The target was a TIGR03086 family protein from Actinomycetota.

Target sequence: MIGTSTDETPAERFARRAQDLFATVDAVAPDRWDDPSPCEGWTVRDVARHVVDVQGTFAGFVDRELQPFASVDDDPAQAVRSSVSQVLALLEDPEVAQQPHTGVFGASTFEATTDRFASVDLVIHRWDLGTGAGVPVALDERDVAACLADVDALPPDLREMMRTAGAFGPELTPPEGADAQTRLLATLGRKAW

Starting minibinder sequence: MKRFEKPEELLEYVKEEGKDLTSSELQRIIYDVLDKVAENPDSLSDEEMKAFYEILKEIKENQ

Predicted structure:
């Protein structure tokens, strides 16, 4: 019966998504990092840079700085692994995960905000990285279903705000009969056909 | 970072101080706005939603 997001804690979900991302990143050939990605104007390396920057931003919500790691320019795979693993470690510490984060409104816990945004980034940008580098990506069905349900539940005003913030591009119309992954990616402005 | 009770106050802050904020600080504000709106969008007035939207536009156009 239900199963859904209640089968994993936010930390468990982030960890699983991180491992999926790491497998894709480890498969990127060294000479493919500067290839174009599905994100207009971004190389595969630029997508990795964005993933790394997001981890630093989220650590900042609980007044942490990430410990040093290789730059995305020198070793993008290590940069992704180290930055994402450090945020996972914060989620695995209940005293940190349950903190109200230090944002301007102070309402959500670090755990809730990270699960809503940074964790989803690991799923979507895994597809961007792999696709740009020629590494096939099949997203986990649980993640596809959860992301589709979230987008389907968005009120129009919130959807427009997320687009204005750069969270996703203009919605595309997928081919008739497209599978769930292709439909999700189209909703997020990605052409996977 | 400074805390706010109302989105109109944050909008004024971004208009007045936004050019002095780092990219990281501006990105944190974006996530805070999206998080606040996503928690309970039906509880927000039209005026509050408009203010949140203007905050995001102000940040995007300047950074």
């Amino acid at each position: 019966m239900i199963g859904t997001s209640t089968d994993e804690t936010p930390a468990e979900r982030f960890a699983r998504r991180a491992q999926d991302l790491f497998a894709t990143v480890d498969a990127v050939a060294p000479d493919r990092w500067d290839d174009p990605s599905p994100c207009e104007g971004w190389t595969v390396r630029d997508v990795a840079r964005h993933v790394v920057d997001v981890q630093g931003t989220f650590a900042g919500f609980v007044d942490r700085e990430l410990q040093p790691f290789a730059s995305v320019d020198d070793d993008p795979a290590q940069a992704v692994r180290s930055s994402v693993s450090q945020v996972l470690a914060l989620l695995e510490d209940p005293e940190v995960a349950q903190q109200p984060h230090t944002g301007v409104f102070g309402a959500s816990t670090f755990e809730a905000t990270t699960d809503r945004f940074a964790s989803v980034d690991l799923v979507i940008h895994r597809w961007d990285l792999g696709t740009g580098a020629g590494v096939p990506v099949a997203l986990d069905e649980r993640d596809v279903a959860a992301c589709l349900a979230d987008v389907d539940a968005l009120p129009p005003d919130l959807r427009e705000m997320m687009r204005t913030a750069g969270a996703f591009g203009p919605e595309l119309t997928p081919p008739e009969g497209a599978d769930a992954q292709t439909r999700l990616l189209a909703t997020l402005g990605r052409k996977a056909w | 970072m400074k805390r706010f009770e109302k989105p109109e106050e944050l909008l004024e802050y971004v208009k007045e101080e936004g050019k002095d904020l780092t990219s990281s600080e501006l990105q944190r504000i974006i996530y805070d706005v999206l998080d606040k709106v996503a928690e309970n969008p039906d509880s927000l007035s039209d005026e509050e939603m408009k203010a949140f939207y203007e905050i995001l536009k102000e940040i995007k156009e300047n950074q």

All structures and outcomes here were predicted by computation, and none was measured.

The first variant put tyrosine in place of the binder's Lys36, and it was predicted to perform better than the starting design. Lysine, in helix 2, had rested against the target's Phe105. Tyrosine kept that contact and also reached Gly106, while the binder's Arg3, Pro7 and Leu10 made new contacts with the same loop. An aromatic ring probably suited this largely nonpolar surface better than a charged chain. The variant became the baseline.

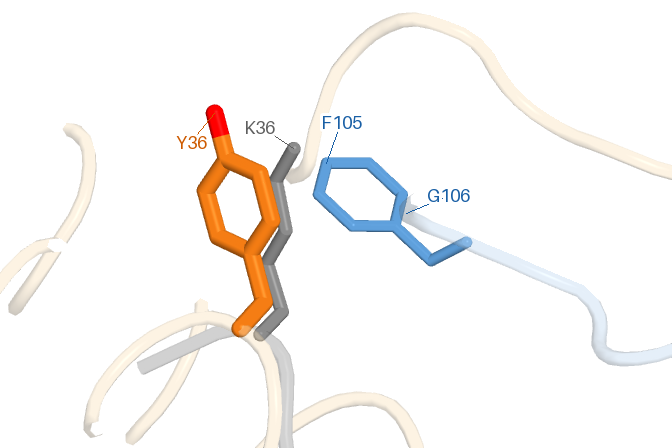
Tyrosine in place of Lys36 beside the target's Phe105 and Gly106, with the old side chain gray, the new one orange and target residues blue. These views use one predicted model apiece and draw its polar contacts as dashes; only those that persist from model to model count as bonds in the text.

Serine in place of Asp32 probably left the binder holding the target more tightly, by the model's estimate. Both side chains, in helix 2, hydrogen-bonded to the backbone of the target's Val104, and the binder's Phe4 now met the target's Phe105. Serine may have supplied the bond without burying a negative charge against the loop. This swap joined the baseline.

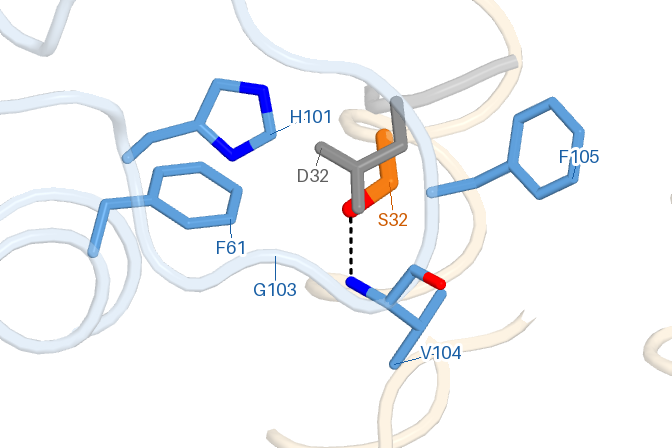
Serine in place of Asp32, with the target's Phe61 and residues Gly103 to Phe105.

With methionine in place of Leu34, modelled binding held steady. Leucine, in helix 2, had touched the target's Phe117, Met161 and Met162, and methionine kept all but Met161. This hydrophobic patch seemed to accept either side chain, and the baseline retained leucine.

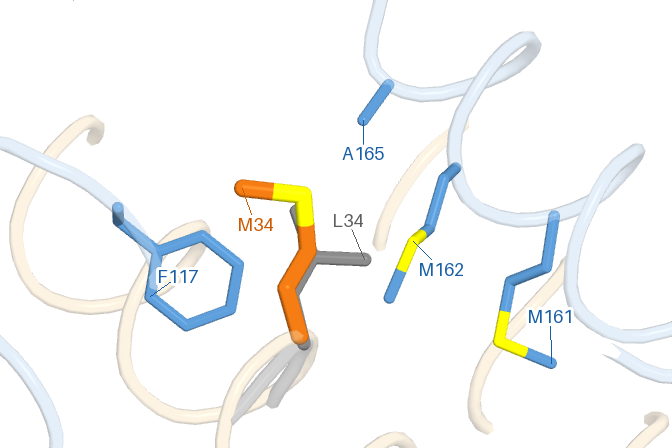
Methionine in place of Leu34, with the target's Phe117, Met161 and Met162.

Compared with the baseline, the binder carrying phenylalanine in place of Leu44 showed a large loss of predicted affinity. Neither side chain, in the loop between helices 2 and 3, made lasting contact with the target. The binder's Met49 lost touch with the target's Asp157, but the contacts did not explain so large a drop. Leucine stayed.

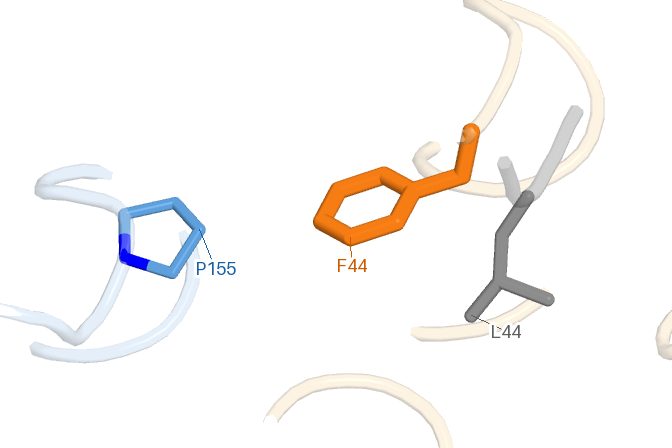
Phenylalanine in place of Leu44, with the target's Pro155.

Phenylalanine in place of Arg28, together with histidine in place of Tyr31, made the binder far less sticky in the prediction. Arginine had hydrogen-bonded to the target's Gly60 backbone and Thr102, while tyrosine lay against Phe58, Phe61 and Phe117. The binder shifted position: the new phenylalanine moved into that aromatic cluster, and histidine touched only Phe117. Lost hydrogen bonds and the smaller, more polar ring at 31 could each have contributed. Neither helix 2 swap was kept.

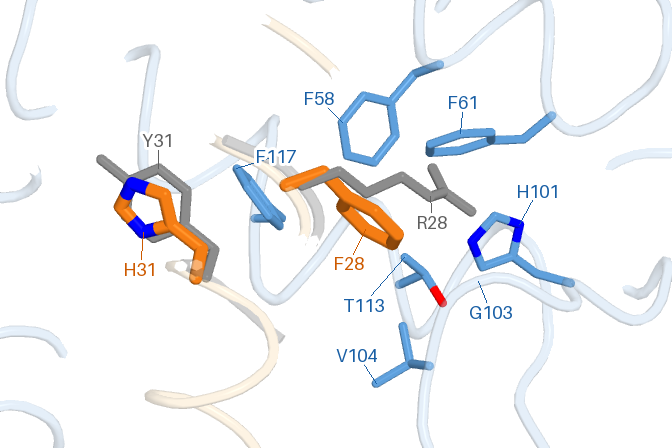
Phenylalanine in place of Arg28 and histidine in place of Tyr31 near the target's Phe58, Phe61 and Phe117, with the old binder laid onto the new pose.

The variant with arginine in place of Ser24 and lysine in place of Asp46 was predicted to outperform the baseline. Serine, in helix 2, had only grazed the target's Thr57, whereas the longer arginine lay along Gly56 and Thr57 and hydrogen-bonded to the latter. Binder position 46, in helix 3, had no stable target contact before or after. The contacts pointed to arginine, although the swaps were not tested separately. Both entered the baseline.

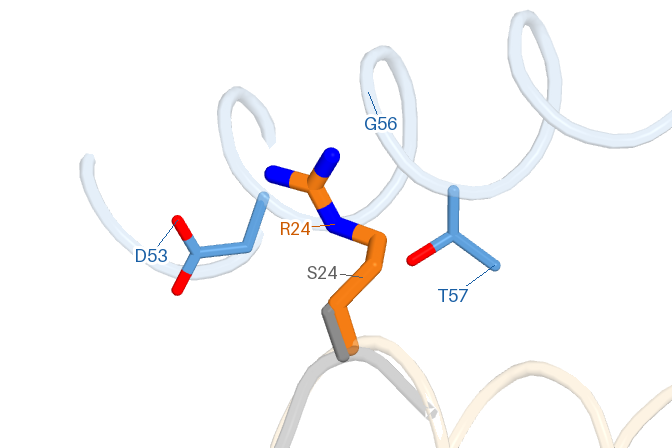
Arginine in place of Ser24, with the target's Asp53, Gly56 and Thr57.

Methionine in place of Arg28 was expected to leave the binder holding on less tightly. It still touched the target's Phe61 but could not reproduce arginine's hydrogen bonds to Gly60 and Thr102. The binder's Arg3 and Arg24 also lost hydrogen bonds. A greasy chain alone seemed insufficient here, and arginine remained.

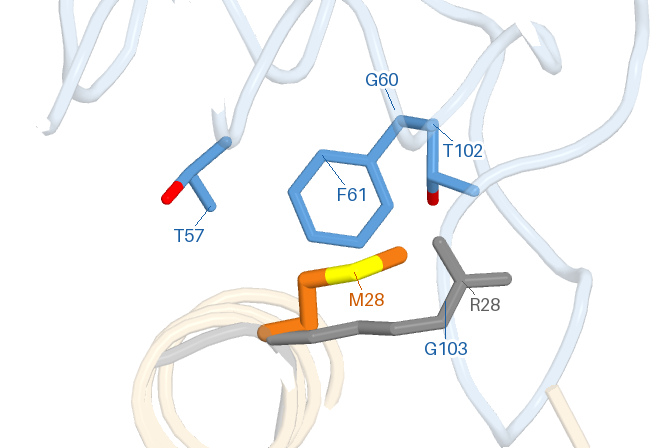
Methionine in place of Arg28, with the target's Gly60, Phe61 and Thr102.

When methionine was tried in place of Glu5, computed binding dropped. Both side chains, in the binder's N-terminal loop, merely brushed the target's Phe105, so the contacts offered no clear reason. The swap was discarded.

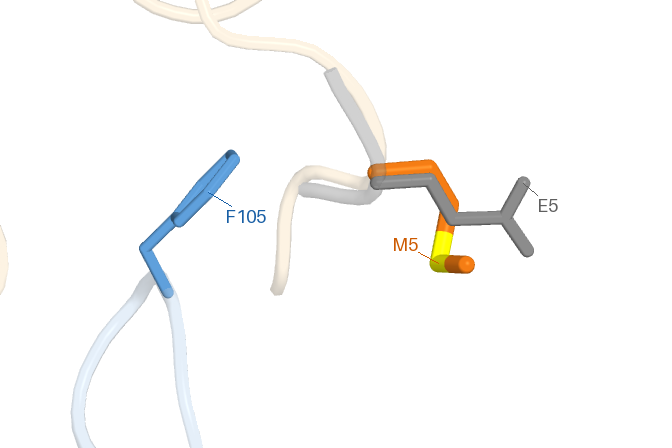
Methionine in place of Glu5, with the target's Phe105.

The binder carrying aspartate in place of Arg3 lost predicted affinity relative to the baseline. From the N-terminal loop, arginine had leaned on the target's Phe105 and hydrogen-bonded to the backbone at Gly103 and Gly106. Aspartate scarcely reached Gly103 and Val104. Being short and unable to donate hydrogen bonds, it was probably a poor partner for backbone carbonyls. The baseline was unchanged.

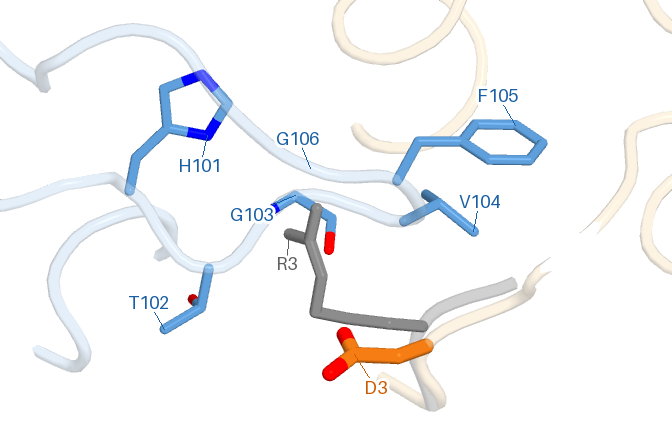
Aspartate in place of Arg3, with the target's loop from His101 to Gly106.

Lysine in place of Glu5, combined with methionine in place of Arg28, rendered the modelled binder less sticky. Lysine lost glutamate's faint contact with the target's Phe105. Methionine lay against Thr57, Gly60 and Phe61, again without arginine's hydrogen bonds. Since methionine had been unfavorable alone, lysine's own effect was unclear. Both were dropped.

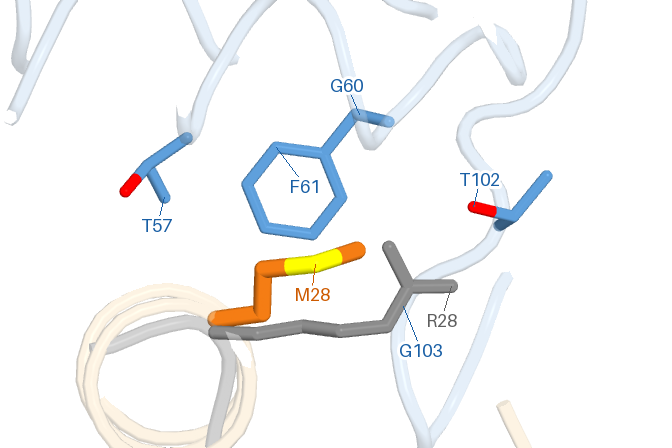
Methionine in place of Arg28, with the target's Thr57, Gly60, Phe61 and Thr102.

The variant with glycine in place of Arg3 and isoleucine in place of Phe52 performed far worse than the baseline in the prediction. Glycine gave up arginine's hold on the target's loop. Phenylalanine, in helix 3, had spanned the target's Phe105 and Met161, and the smaller isoleucine made no persistent contact with either. Both losses plausibly mattered, and neither swap was adopted.

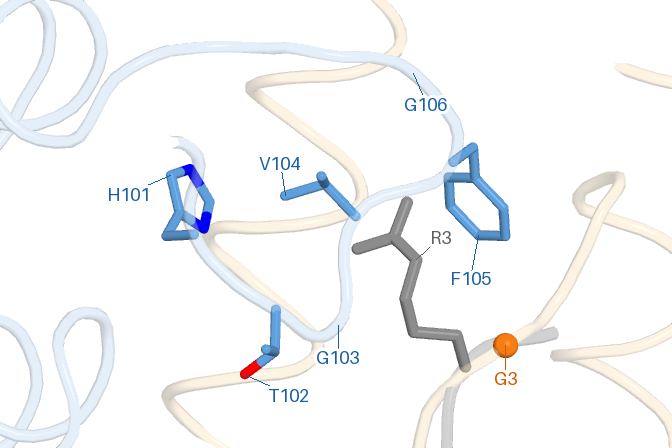
Glycine in place of Arg3, with the target's loop from His101 to Gly106.

Lysine in place of Glu39 probably left the binder attached much less tightly, according to the model. Glutamate, in helix 2, had formed a salt bridge with the target's Arg116, while lysine instead hydrogen-bonded to the Ala107 backbone. Reversing the charge likely turned attraction into repulsion, for which the new bond was little compensation. Glutamate was retained.

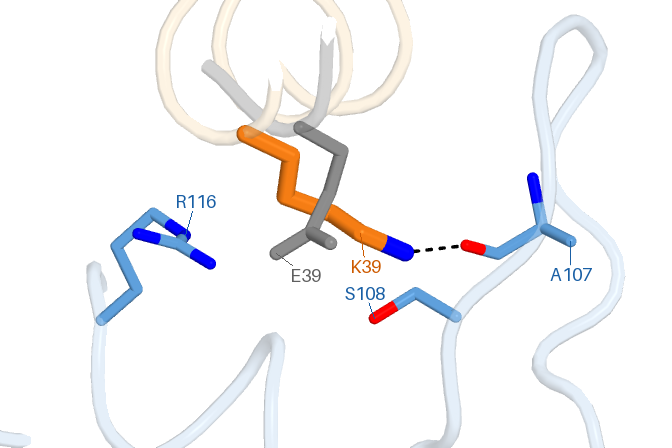
Lysine in place of Glu39, with the target's Ala107, Ser108 and Arg116.

With lysine in place of Arg28 and glutamate in place of Phe52, predicted binding fell. Lysine preserved the contacts with the target's Phe61 and Thr102 but missed the Gly60 backbone, which arginine's broader, forked tip had reached. Glutamate only skimmed the target's Phe105 and Met161, nonpolar neighbors ill suited to a charge. Either swap might have been responsible, and the baseline stood.

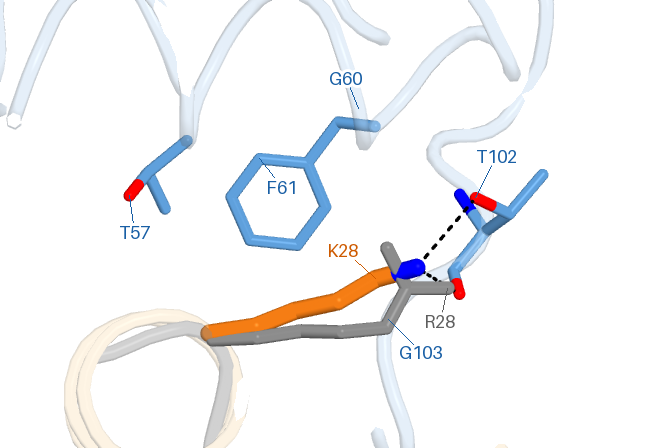
Lysine in place of Arg28, with the target's Gly60, Phe61 and Thr102.

Next to the baseline, the binder with glutamine in place of Asp35 and arginine in place of Tyr53 showed lower computed affinity. In helix 2, glutamine kept aspartate's hydrogen bond to the target's Ser108, but lost that to Thr113 and traded the Arg116 salt bridge for a hydrogen bond. In helix 3, arginine touched only the target's Met161, whereas tyrosine had also met Glu160 and hydrogen-bonded to the Asp157 backbone. The cost could not be divided between the swaps, and both were set aside.

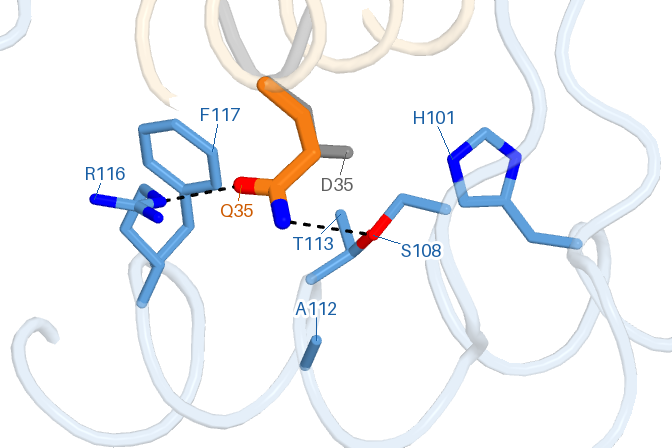
Glutamine in place of Asp35, with the target's Ser108, Thr113, Arg116 and Phe117.

Histidine in place of Arg3, along with threonine in place of Arg24, was predicted to make the binder far less sticky. Histidine lay along the target's loop and kept the hydrogen bond to Gly103, but not that to Gly106. Threonine still touched the target's Thr57, though it lost the hydrogen bond there and the contact with Gly56. Shorter reach may have hurt at either position, and both arginines stayed.

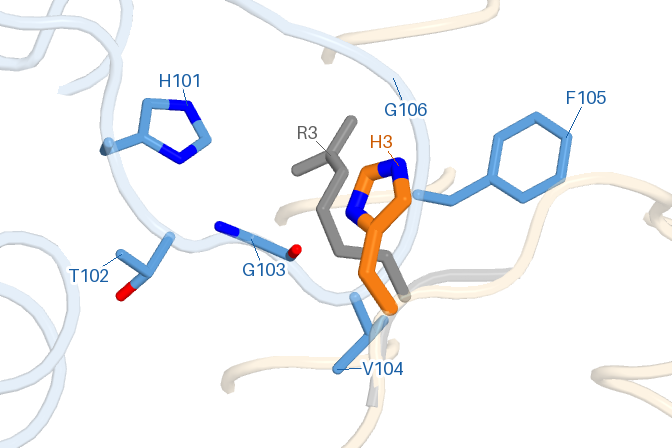
Histidine in place of Arg3, with the target's loop from His101 to Gly106.

The variant with tyrosine in place of Arg3 and valine in place of Ile30 was predicted to fall far short of the baseline. Tyrosine covered the target's Val104 to Gly106 and hydrogen-bonded to the Gly106 backbone, but missed Gly103. Valine, like isoleucine, only grazed the target's Ala165 from helix 2. No replacement for Arg3 had bridged Gly103 and Gly106, a possible common cause, although valine could also have disturbed the binder's own packing. Neither swap was carried forward.

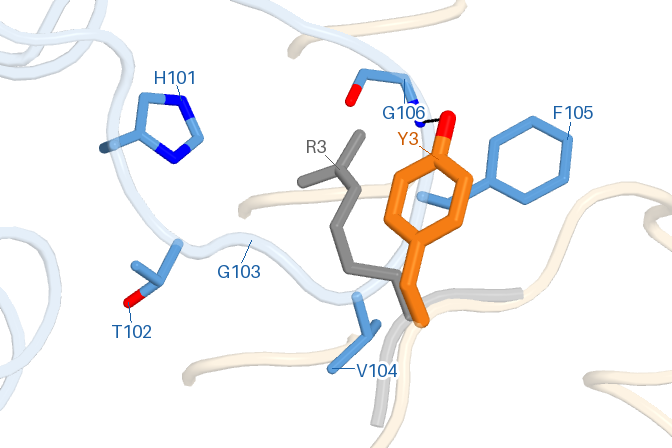
Tyrosine in place of Arg3, with the target's loop from His101 to Gly106.

The best design overall carried Arg24, Ser32, Tyr36 and Lys46. It was predicted to bind far better than the starting design, with a confidently modelled interface.

Final sequence: MKRFEKPEELLEYVKEEGKDLTSRELQRIIYSVLDYVAENPDSLSKEEMKAFYEILKEIKENQ

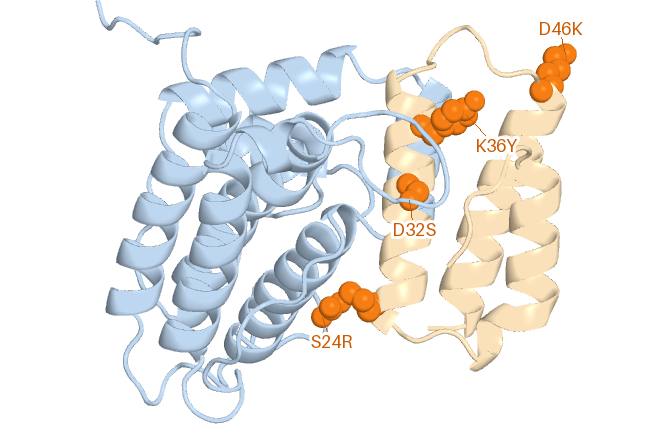
The whole final complex, with the target pale blue, the binder pale orange and the side chains that differ from the start as orange spheres.

The predictions favored a binder that gripped the target's Gly103 to Gly106 loop through both backbone hydrogen bonds and nonpolar contact. That meant arginine at binder position 3, a small neutral hydrogen-bonding residue at 32 and an aromatic ring at 36. Arginine was also preferred at 28, linking the target's Gly60 and Thr102, and a negative charge at 39, facing the target's Arg116. Position 34 accepted leucine or methionine against the target's Phe117 and Met162.

Paired swaps gave less certain support for arginine at binder position 24 beside the target's Thr57, aspartate at 35 beside its Arg116, tyrosine at 31 against its phenylalanine cluster, and large aromatics at 52 and 53 over its Met161. The predictions disfavored an acid at 3, a purely nonpolar chain at 28 and a positive charge at 39. They also disfavored methionine at 5 and phenylalanine at 44, so even positions with little or no target contact could not be assumed free to change.